# Fitting a nanobody to the helices of a CAP domain

The surface we are looking at is helical, with nonpolar side chains lying among glutamates and glutamines. It belongs to a CAP domain-containing protein from Actinomycetes, and the binder covering it is a nanobody of 122 residues.

Target sequence: MAELVNHARAEAGCPALRIDERLANAAQRHSADMAERNYFSHTSPDGASFVDRARAAGYPRPGGENIAKGQRSAEQVMESWMQSSGHRANILNCRFTALGMGLDTRGWVWTQVFGR

Starting nanobody: QVQLVESGGGSVQPGESLRLSCQASGRDAFLLRMAWYRQAPGKQRELVARINIVGKPIYGDSAWGRFTISRDNTRNTVYLQMTSLNVEDTAVYYCNGLGFSSSSRNGVAEYWGRGTQVTVSS

Predicted structure:
Amino acid sequence: MAELVNHARAEAGCPALRIDERLANAAQRHSADMAERNYFSHTSPDGASFVDRARAAGYPRPGGENIAKGQRSAEQVMESWMQSSGHRANILNCRFTALGMGLDTRGWVWTQVFGR
Amino acid sequence: QVQLVESGGGSVQPGESLRLSCQASGRDAFLLRMAWYRQAPGKQRELVARINIVGKPIYGDSAWGRFTISRDNTRNTVYLQMTSLNVEDTAVYYCNGLGFSSSSRNGVAEYWGRGTQVTVSS
């Protein structure tokens, strides 16, 4: 996944993102929570945002989040996100420096969280 | 899999213009970069123009100043507006794209169209 994101960013002239384990932990927990509690939203049933999740994982400046459900490969998810202007804007935001990814295959729920 | 389909080729006289189009097939077909190449008989294929996902173009030596590449991301289509054509522009023009592919080692692959003939003759 990170390689695909960085291919897209290189084509747009943005610097590559680093994988950050704190962002990855936040993303994975959100994917698992969405699968376990059967919802699909940036906001958990408890009211937590991606900002809350990233900061709880120790990352101080989260910048964006993309989620997807149902795609069975990283390439399919990337194709879908890049065709959506809102999701694409996060991926191609040159001010972001860090990335974390999460996936839960109980519902094929994908989360990516970006950091400044 | 992405399939690229060119159109707009044909025969014209020197000094005339043509507009080539290339559409990526499938509603989820998305390309990070699209390009036009050409190959004249007996010559190597050469880059004519390339355009990235944000619309920034790069032109090959033979196209600079005469051709304009553009893309429409909502239609997954790239265009080549050719003006001031001369006999040396006679070639098969190929659409090329870089897209995501699960069968590729790096998750990306190049795709090629079948080409469209452009003939410039007096």

Every structure and binding effect here is a computed prediction, and none has been measured. Residues are numbered sequentially along each chain, without an antibody numbering scheme.

At the outset, the nanobody's CDR1 loop reaches target Ala8, Glu11, Met82 and Gln83. CDR2 sits by Glu11, Ala12 and Leu92, while CDR3 touches Leu4, His7, Glu11 and the helix running from Glu75 to Met82. Each candidate is made from the current lead, initially this starting design, and compared with it.

## 1. F100Y

With F100Y in CDR3, the candidate is inferior by the score. The nanobody's Phe100 nestles among target Leu4, Glu75, Met78, Glu79 and Met82, whereas the tyrosine version has no reliable predicted pose. The added hydroxyl may be hard to accommodate among the leucine and methionines.

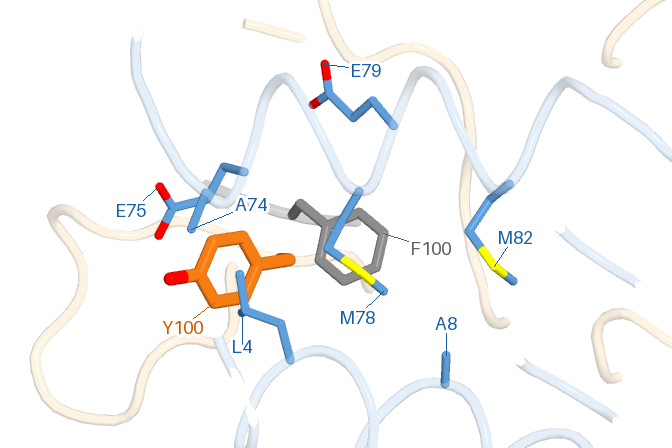
F100Y is overlaid on the earlier pose near target Leu4, Met78 and Met82, with the old side chain gray, the new one orange and target residues blue. Throughout, dashed lines are the polar contacts of just the one model drawn; the text counts only contacts that most of the models share.

## 2. R33I and G107R

Pairing R33I in CDR1 with G107R in CDR3 gives a far inferior candidate. The nanobody's Arg33 forms a salt bridge with target Glu11, and its Gly107 grazes Leu4 and Glu75. Isoleucine cannot pair with a charge, and arginine needs much more room than glycine. Either could explain why the candidate cannot be placed with confidence.

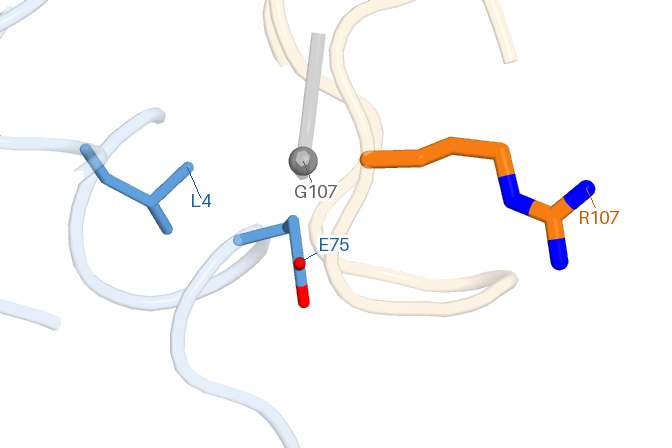
G107R is overlaid on the earlier pose beside target Leu4 and Glu75.

## 3. D28F

D28F, in CDR1, is far superior by the score and becomes the current lead. Asp28 made a backbone hydrogen bond to target Gln83; Phe28 instead lies against Glu75, Gln76 and Glu79. The ring can cover the carbon stems of these polar residues, and removing a negative charge near glutamates probably helps too.

Elsewhere in the nanobody, Phe30 gains a backbone hydrogen bond to target Glu79 and Ile53 reaches Met82, while Ser102 loses its packing against Glu75.

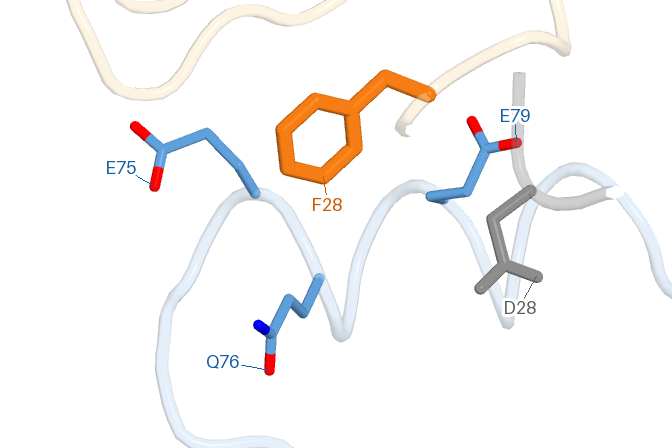
D28F appears with target Glu75, Gln76 and Glu79, the old binder overlaid on the new pose.

## 4. N106R

N106R, in CDR3, comes out about level, so the lead stays. Asn106 has a backbone hydrogen bond to target His7, while arginine only brushes Glu3, Leu4 and His7. A positive charge near a glutamate looks attractive, but no salt bridge appears.

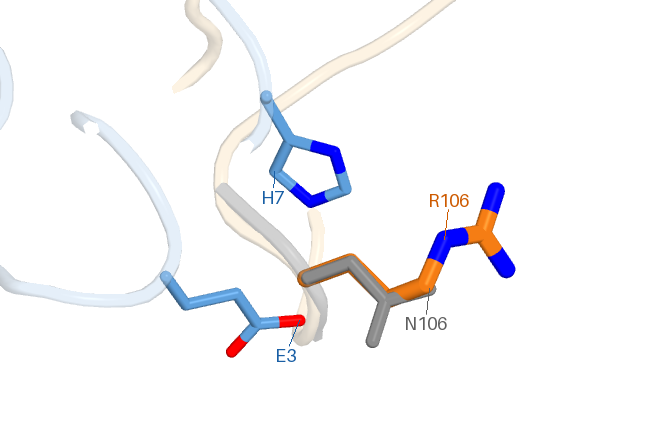
N106R is shown beside target Glu3 and His7.

## 5. V108I

The score is essentially unchanged by V108I, also in CDR3, and we keep valine. Val108 rests on target His7, and the larger isoleucine reaches Leu4 as well. The nanobody's Phe30 gains packing against target Glu79, but its Asn106 loses the hydrogen bond to His7, so gains and losses may cancel.

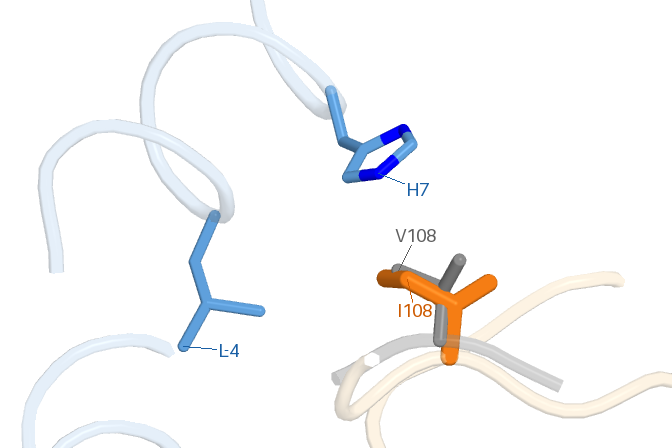
V108I is shown with target Leu4 and His7.

## 6. R33K

The CDR1 substitution R33K is inferior by the score. Lysine, like arginine, lies against target Glu11 and forms a salt bridge, so the contacts do not explain the drop. Arginine's broad, flat charged group may simply meet the carboxylate with better geometry.

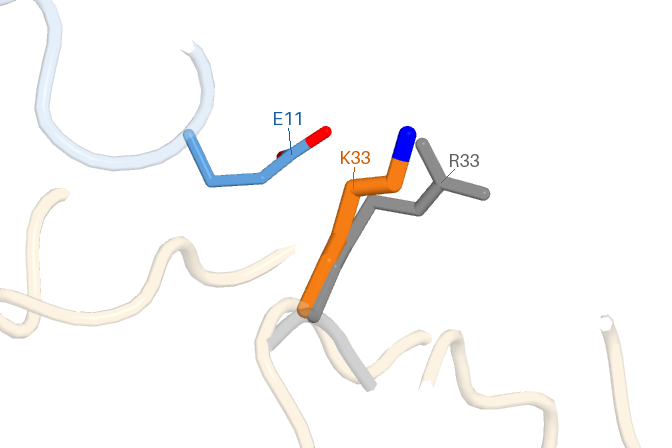
R33K is shown with target Glu11.

## 7. L32S

Next door in CDR1, L32S proves far inferior. The nanobody's Leu32 covers target His7, Ala8 and Glu11, and with serine there is no dependable pose. A small alanine leaves room on a helix for a partner's nonpolar side chain, and short, polar serine probably leaves that room unfilled.

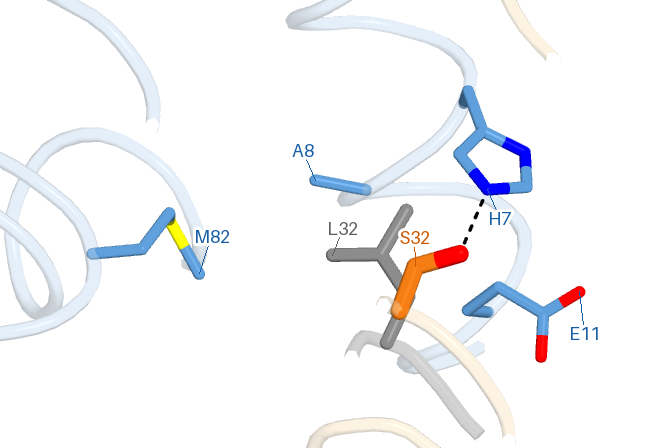
L32S is shown with target His7, Ala8, Glu11 and Met82.

## 8. F28W and F100Y

Combining F28W in CDR1 with F100Y in CDR3 is inferior by the score. Trp28 touches target Glu75, Gln76 and Glu79, just as phenylalanine does. Tyr100 gains a hydrogen bond to the backbone of target Leu4 and keeps Leu4, Met78 and Glu79 as packing partners, but loses Met82. Since F100Y alone hurt the starting design, it is a plausible cause, though tryptophan's share is unknown.

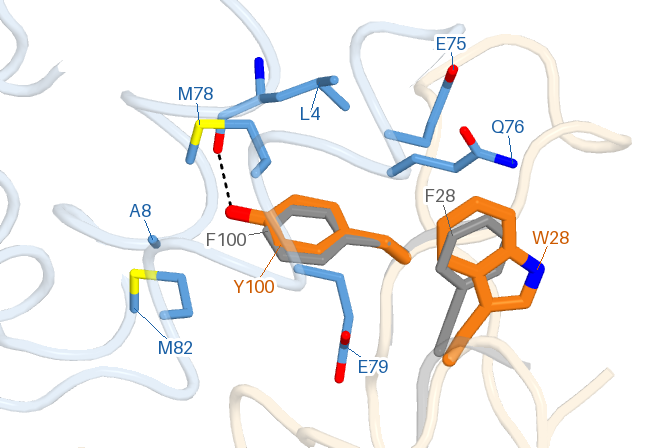
F28W and F100Y are shown with target residues including Leu4, Glu75, Gln76, Met78, Glu79 and Met82.

## 9. R33T and V54M

R33T in CDR1, together with V54M in CDR2, also yields an inferior candidate. Threonine hydrogen-bonds to target Glu11 but gives up arginine's salt bridge and packing. Met54 settles against Ala12 and Leu92, which valine only skims, while the nanobody's Ile53 loses target Glu11 and Met82. Losing arginine is a likely cost, although the two effects cannot be separated.

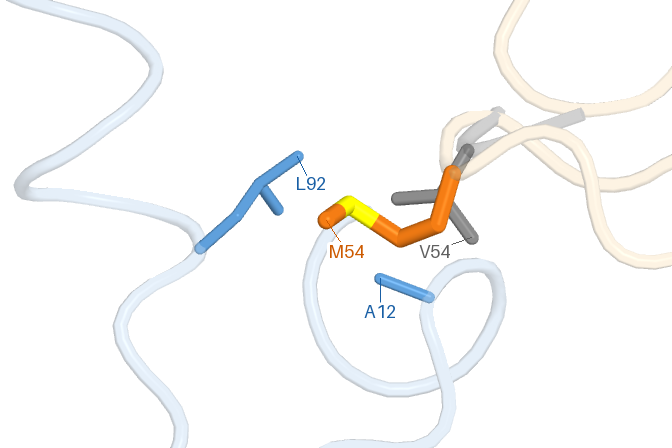
V54M is shown beside target Ala12 and Leu92.

## 10. L98I and S102V

By the score, the CDR3 pair L98I and S102V is inferior. Leu98 leans on target Glu11, but isoleucine, which branches nearer the backbone, makes no lasting contact. Val102 packs against Glu75, which serine hardly reaches. The nanobody's Ile53 also loses Glu11, suggesting that the new contact does not repay the thinner cover around that glutamate.

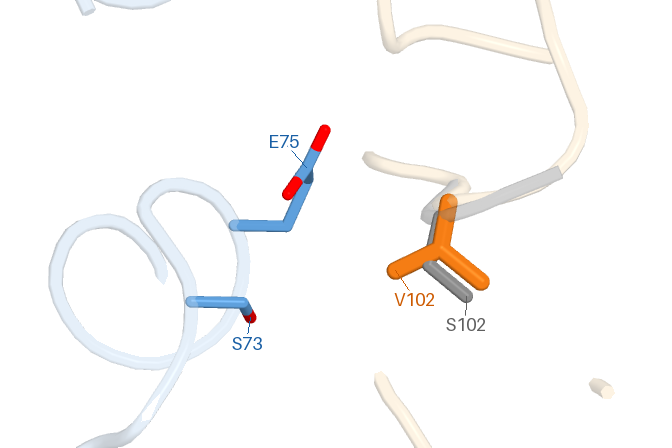
S102V is shown near target Ser73 and Glu75.

## 11. F28Y and G107D

With F28Y in CDR1 and G107D in CDR3, the candidate is far inferior. No trustworthy pose remains. Tyrosine adds a hydroxyl to the ring lying on target Glu75, Gln76 and Glu79, while aspartate puts a negative charge where glycine skirts Leu4 and Glu75. Repulsion or crowding at position 107 is plausible, but neither substitution is tested alone.

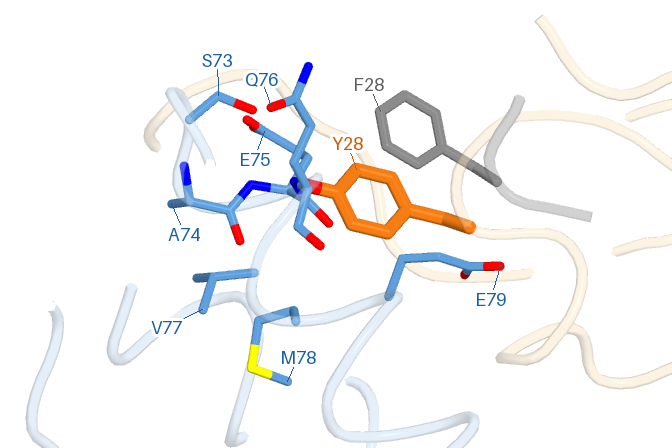
F28Y is overlaid on the earlier pose beside the target stretch from Ser73 to Glu79.

## 12. N52D

N52D, in CDR2, is far inferior by the score. Asn52 hydrogen-bonds to the backbone of target Glu11, whereas aspartate makes only glancing contact with Glu11 and Ala12. The nanobody's Ile53 also slips off Glu11 and Leu92. Aspartate has nearly the same shape, but it lacks the amide hydrogen-bond donor and brings a negative charge near a glutamate, both likely penalties.

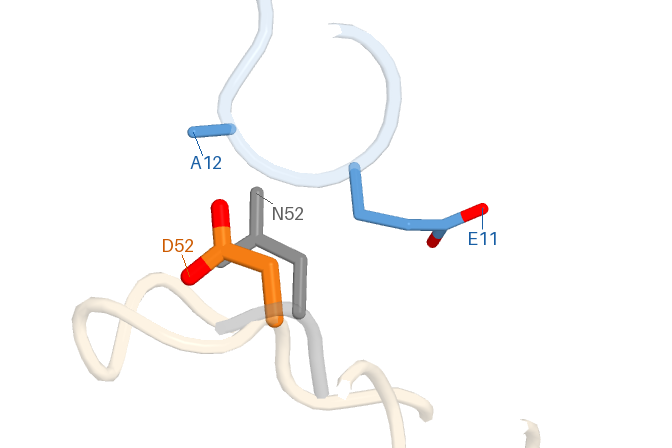
N52D is shown with target Glu11 and Ala12.

## 13. A29S

A29S in CDR1 leaves the score about where it was, and the lead is unchanged. Alanine and serine both hydrogen-bond to target Glu79 through their backbone, which would explain why a small side-chain change matters little.

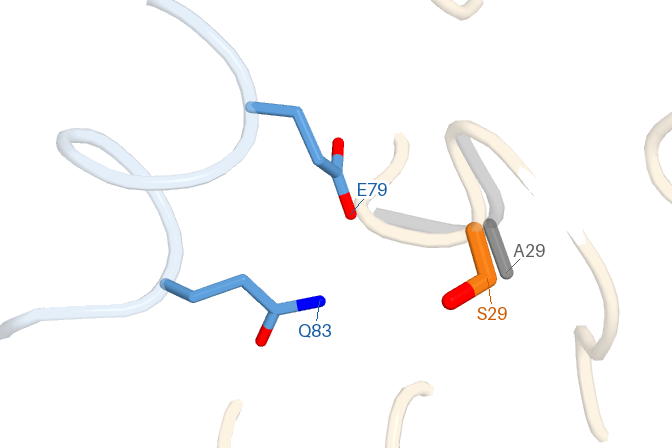
A29S is shown near target Glu79 and Gln83.

## 14. I53V

The CDR2 substitution I53V is superior by the score and joins Phe28 in the current lead. Valine keeps isoleucine's contacts with target Glu11, Ala12 and Leu92, giving up Met82. Meanwhile the nanobody's Phe30 gains packing against target Glu79. Its framework residues Asn73 and Asn76 both hydrogen-bond to target Gln83, Asn73 through its backbone. Trimming the side chain may let the whole nanobody settle more comfortably.

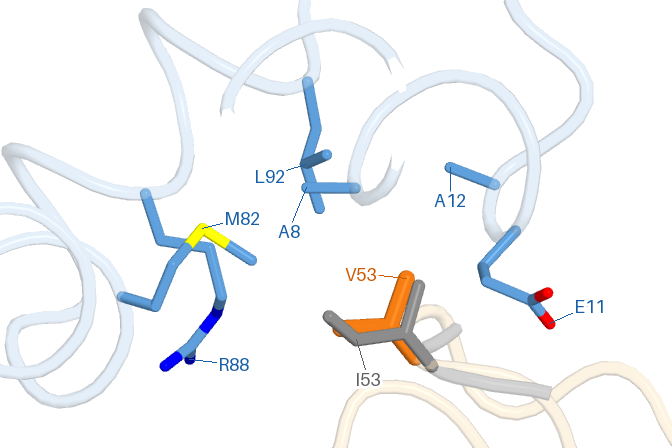
I53V is shown with target Ala8, Glu11, Ala12, Met82, Arg88 and Leu92.

## 15. N52Y

Making N52Y in CDR2 produces a far inferior candidate. Asparagine's hydrogen bond to the backbone of target Glu11 gives way to an uncertain pose. Tyrosine is probably too bulky to take the amide's place; like aspartate, it seems unable to reproduce that close polar contact.

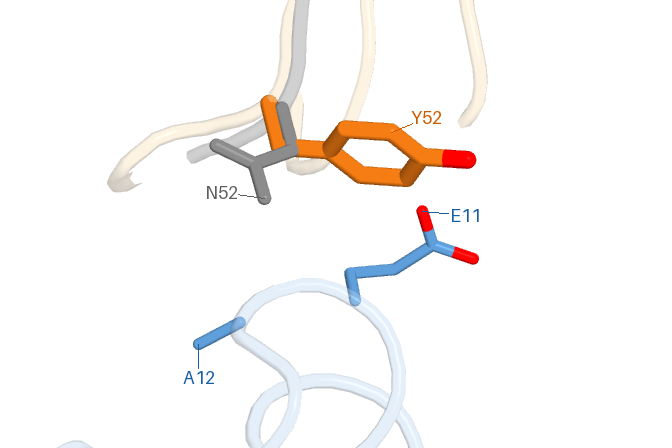
N52Y is overlaid on the earlier pose near target Glu11 and Ala12.

## 16. L32S and V54W

L32S in CDR1 with V54W in CDR2 is far inferior by the score. The nanobody's Leu32 lies on target Ala8 and Glu11, and its Val54 just reaches Ala12 and Leu92; the candidate has no convincing pose. L32S alone did similar damage to an earlier lead, so we learn little about tryptophan.

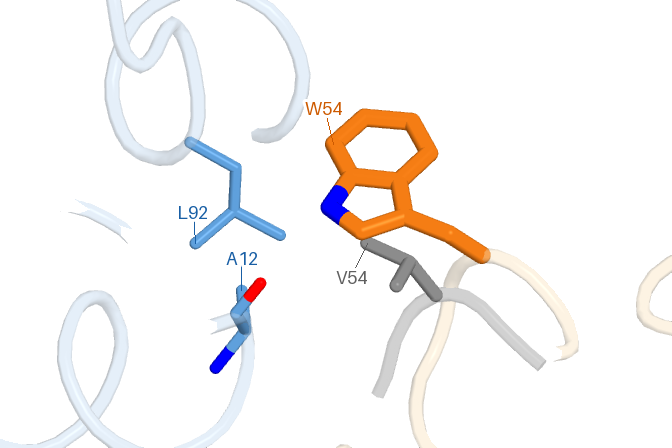
V54W is shown beside target Ala12 and Leu92.

## 17. F30T and G107V

The score rates F30T in CDR1 plus G107V in CDR3 far inferior. The nanobody's Phe30 spreads over target Glu79, Met82 and Gln83 and makes a backbone hydrogen bond to Glu79. Threonine cannot cover that area, and valine may crowd glycine's spot near Leu4 and Glu75. The pose becomes unreliable, and either substitution could be responsible.

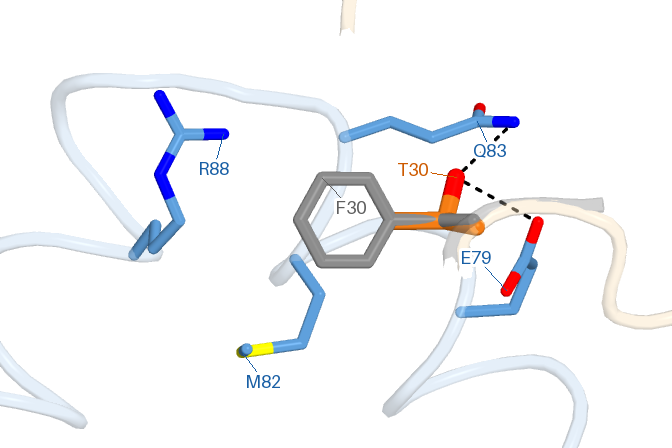
F30T is shown with target Glu79, Met82, Gln83 and Arg88.

## 18. L31M and L98Y

Together, L31M in CDR1 and L98Y in CDR3 are superior by the score, and both enter the current lead. Neither leucine nor methionine at position 31 holds a steady contact with the target. Tyr98, like leucine, rests against target Glu11. The ring might cover it more broadly, or methionine might help shape CDR1, but the unchanged contacts do not account for the gain.

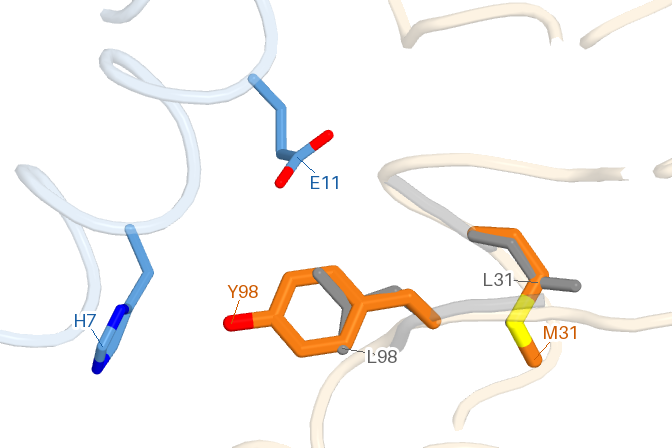
L31M and L98Y are shown with target His7 and Glu11.

## 19. V53H

V53H, in CDR2, leaves the candidate far inferior by the score. Val53 fits against target Glu11, Ala12 and Leu92, while histidine yields no credible pose. With valine ahead of isoleucine too, this spot appears to suit a compact nonpolar group better than a larger, polar ring.

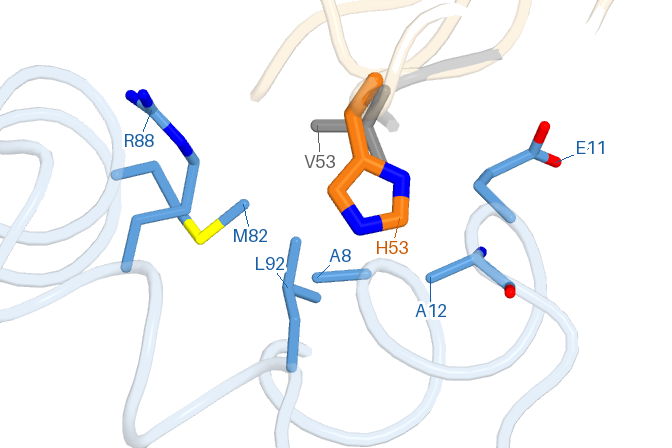
V53H is overlaid on the earlier pose among target Ala8, Glu11, Ala12, Met82, Arg88 and Leu92.

## What this target wants

The best design overall carries D28F, L31M, I53V and L98Y. It is far superior to the start by the score, and its interface is predicted with confidence.

Final nanobody: QVQLVESGGGSVQPGESLRLSCQASGRFAFMLRMAWYRQAPGKQRELVARINVVGKPIYGDSAWGRFTISRDNTRNTVYLQMTSLNVEDTAVYYCNGYGFSSSSRNGVAEYWGRGTQVTVSS

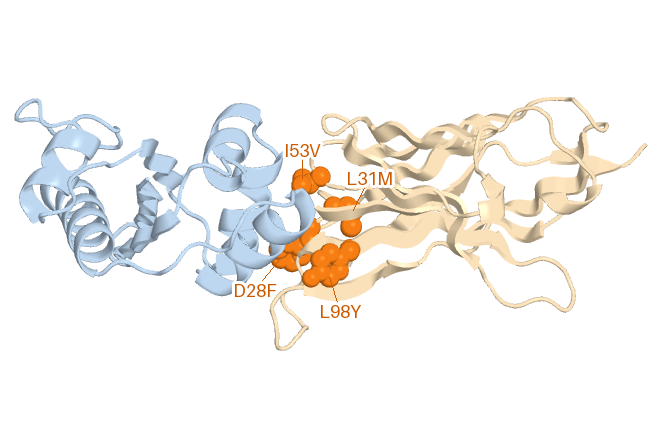
The whole final complex shows the target in pale blue and the nanobody in pale orange, with side chains that differ from the start as orange spheres.

The predictions favor a binder that surrounds target Glu11. On the nanobody, that means arginine at 33 for the salt bridge, asparagine at 52 for the backbone hydrogen bond, leucine at 32 reaching Ala8, and compact valine at 53 reaching Ala12 and Leu92. Tyr98 completes this group, though its benefit is seen only alongside Met31.

Along the target helix from Glu75 to Gln83, the predictions favor aromatic cover. The nanobody's Phe28 gives the largest computed gain, Phe30 lies over Met82, and Phe100 bridges to Leu4. Framework Asn73 and Asn76 add hydrogen bonds to target Gln83.

The predictions argue against aspartate at nanobody positions 28 and 52, serine at 32, bulky rings at 52 or 53, tyrosine at 100, and even lysine at 33. Gly107 is prudent to keep, although it is only ever changed alongside another residue. The substitutions tried at 29, 106 and 108 matter little. Above all, an added contact does not by itself improve predicted binding, which seems to depend most on preserving the fit around target Glu11 and the aromatic packing beside it.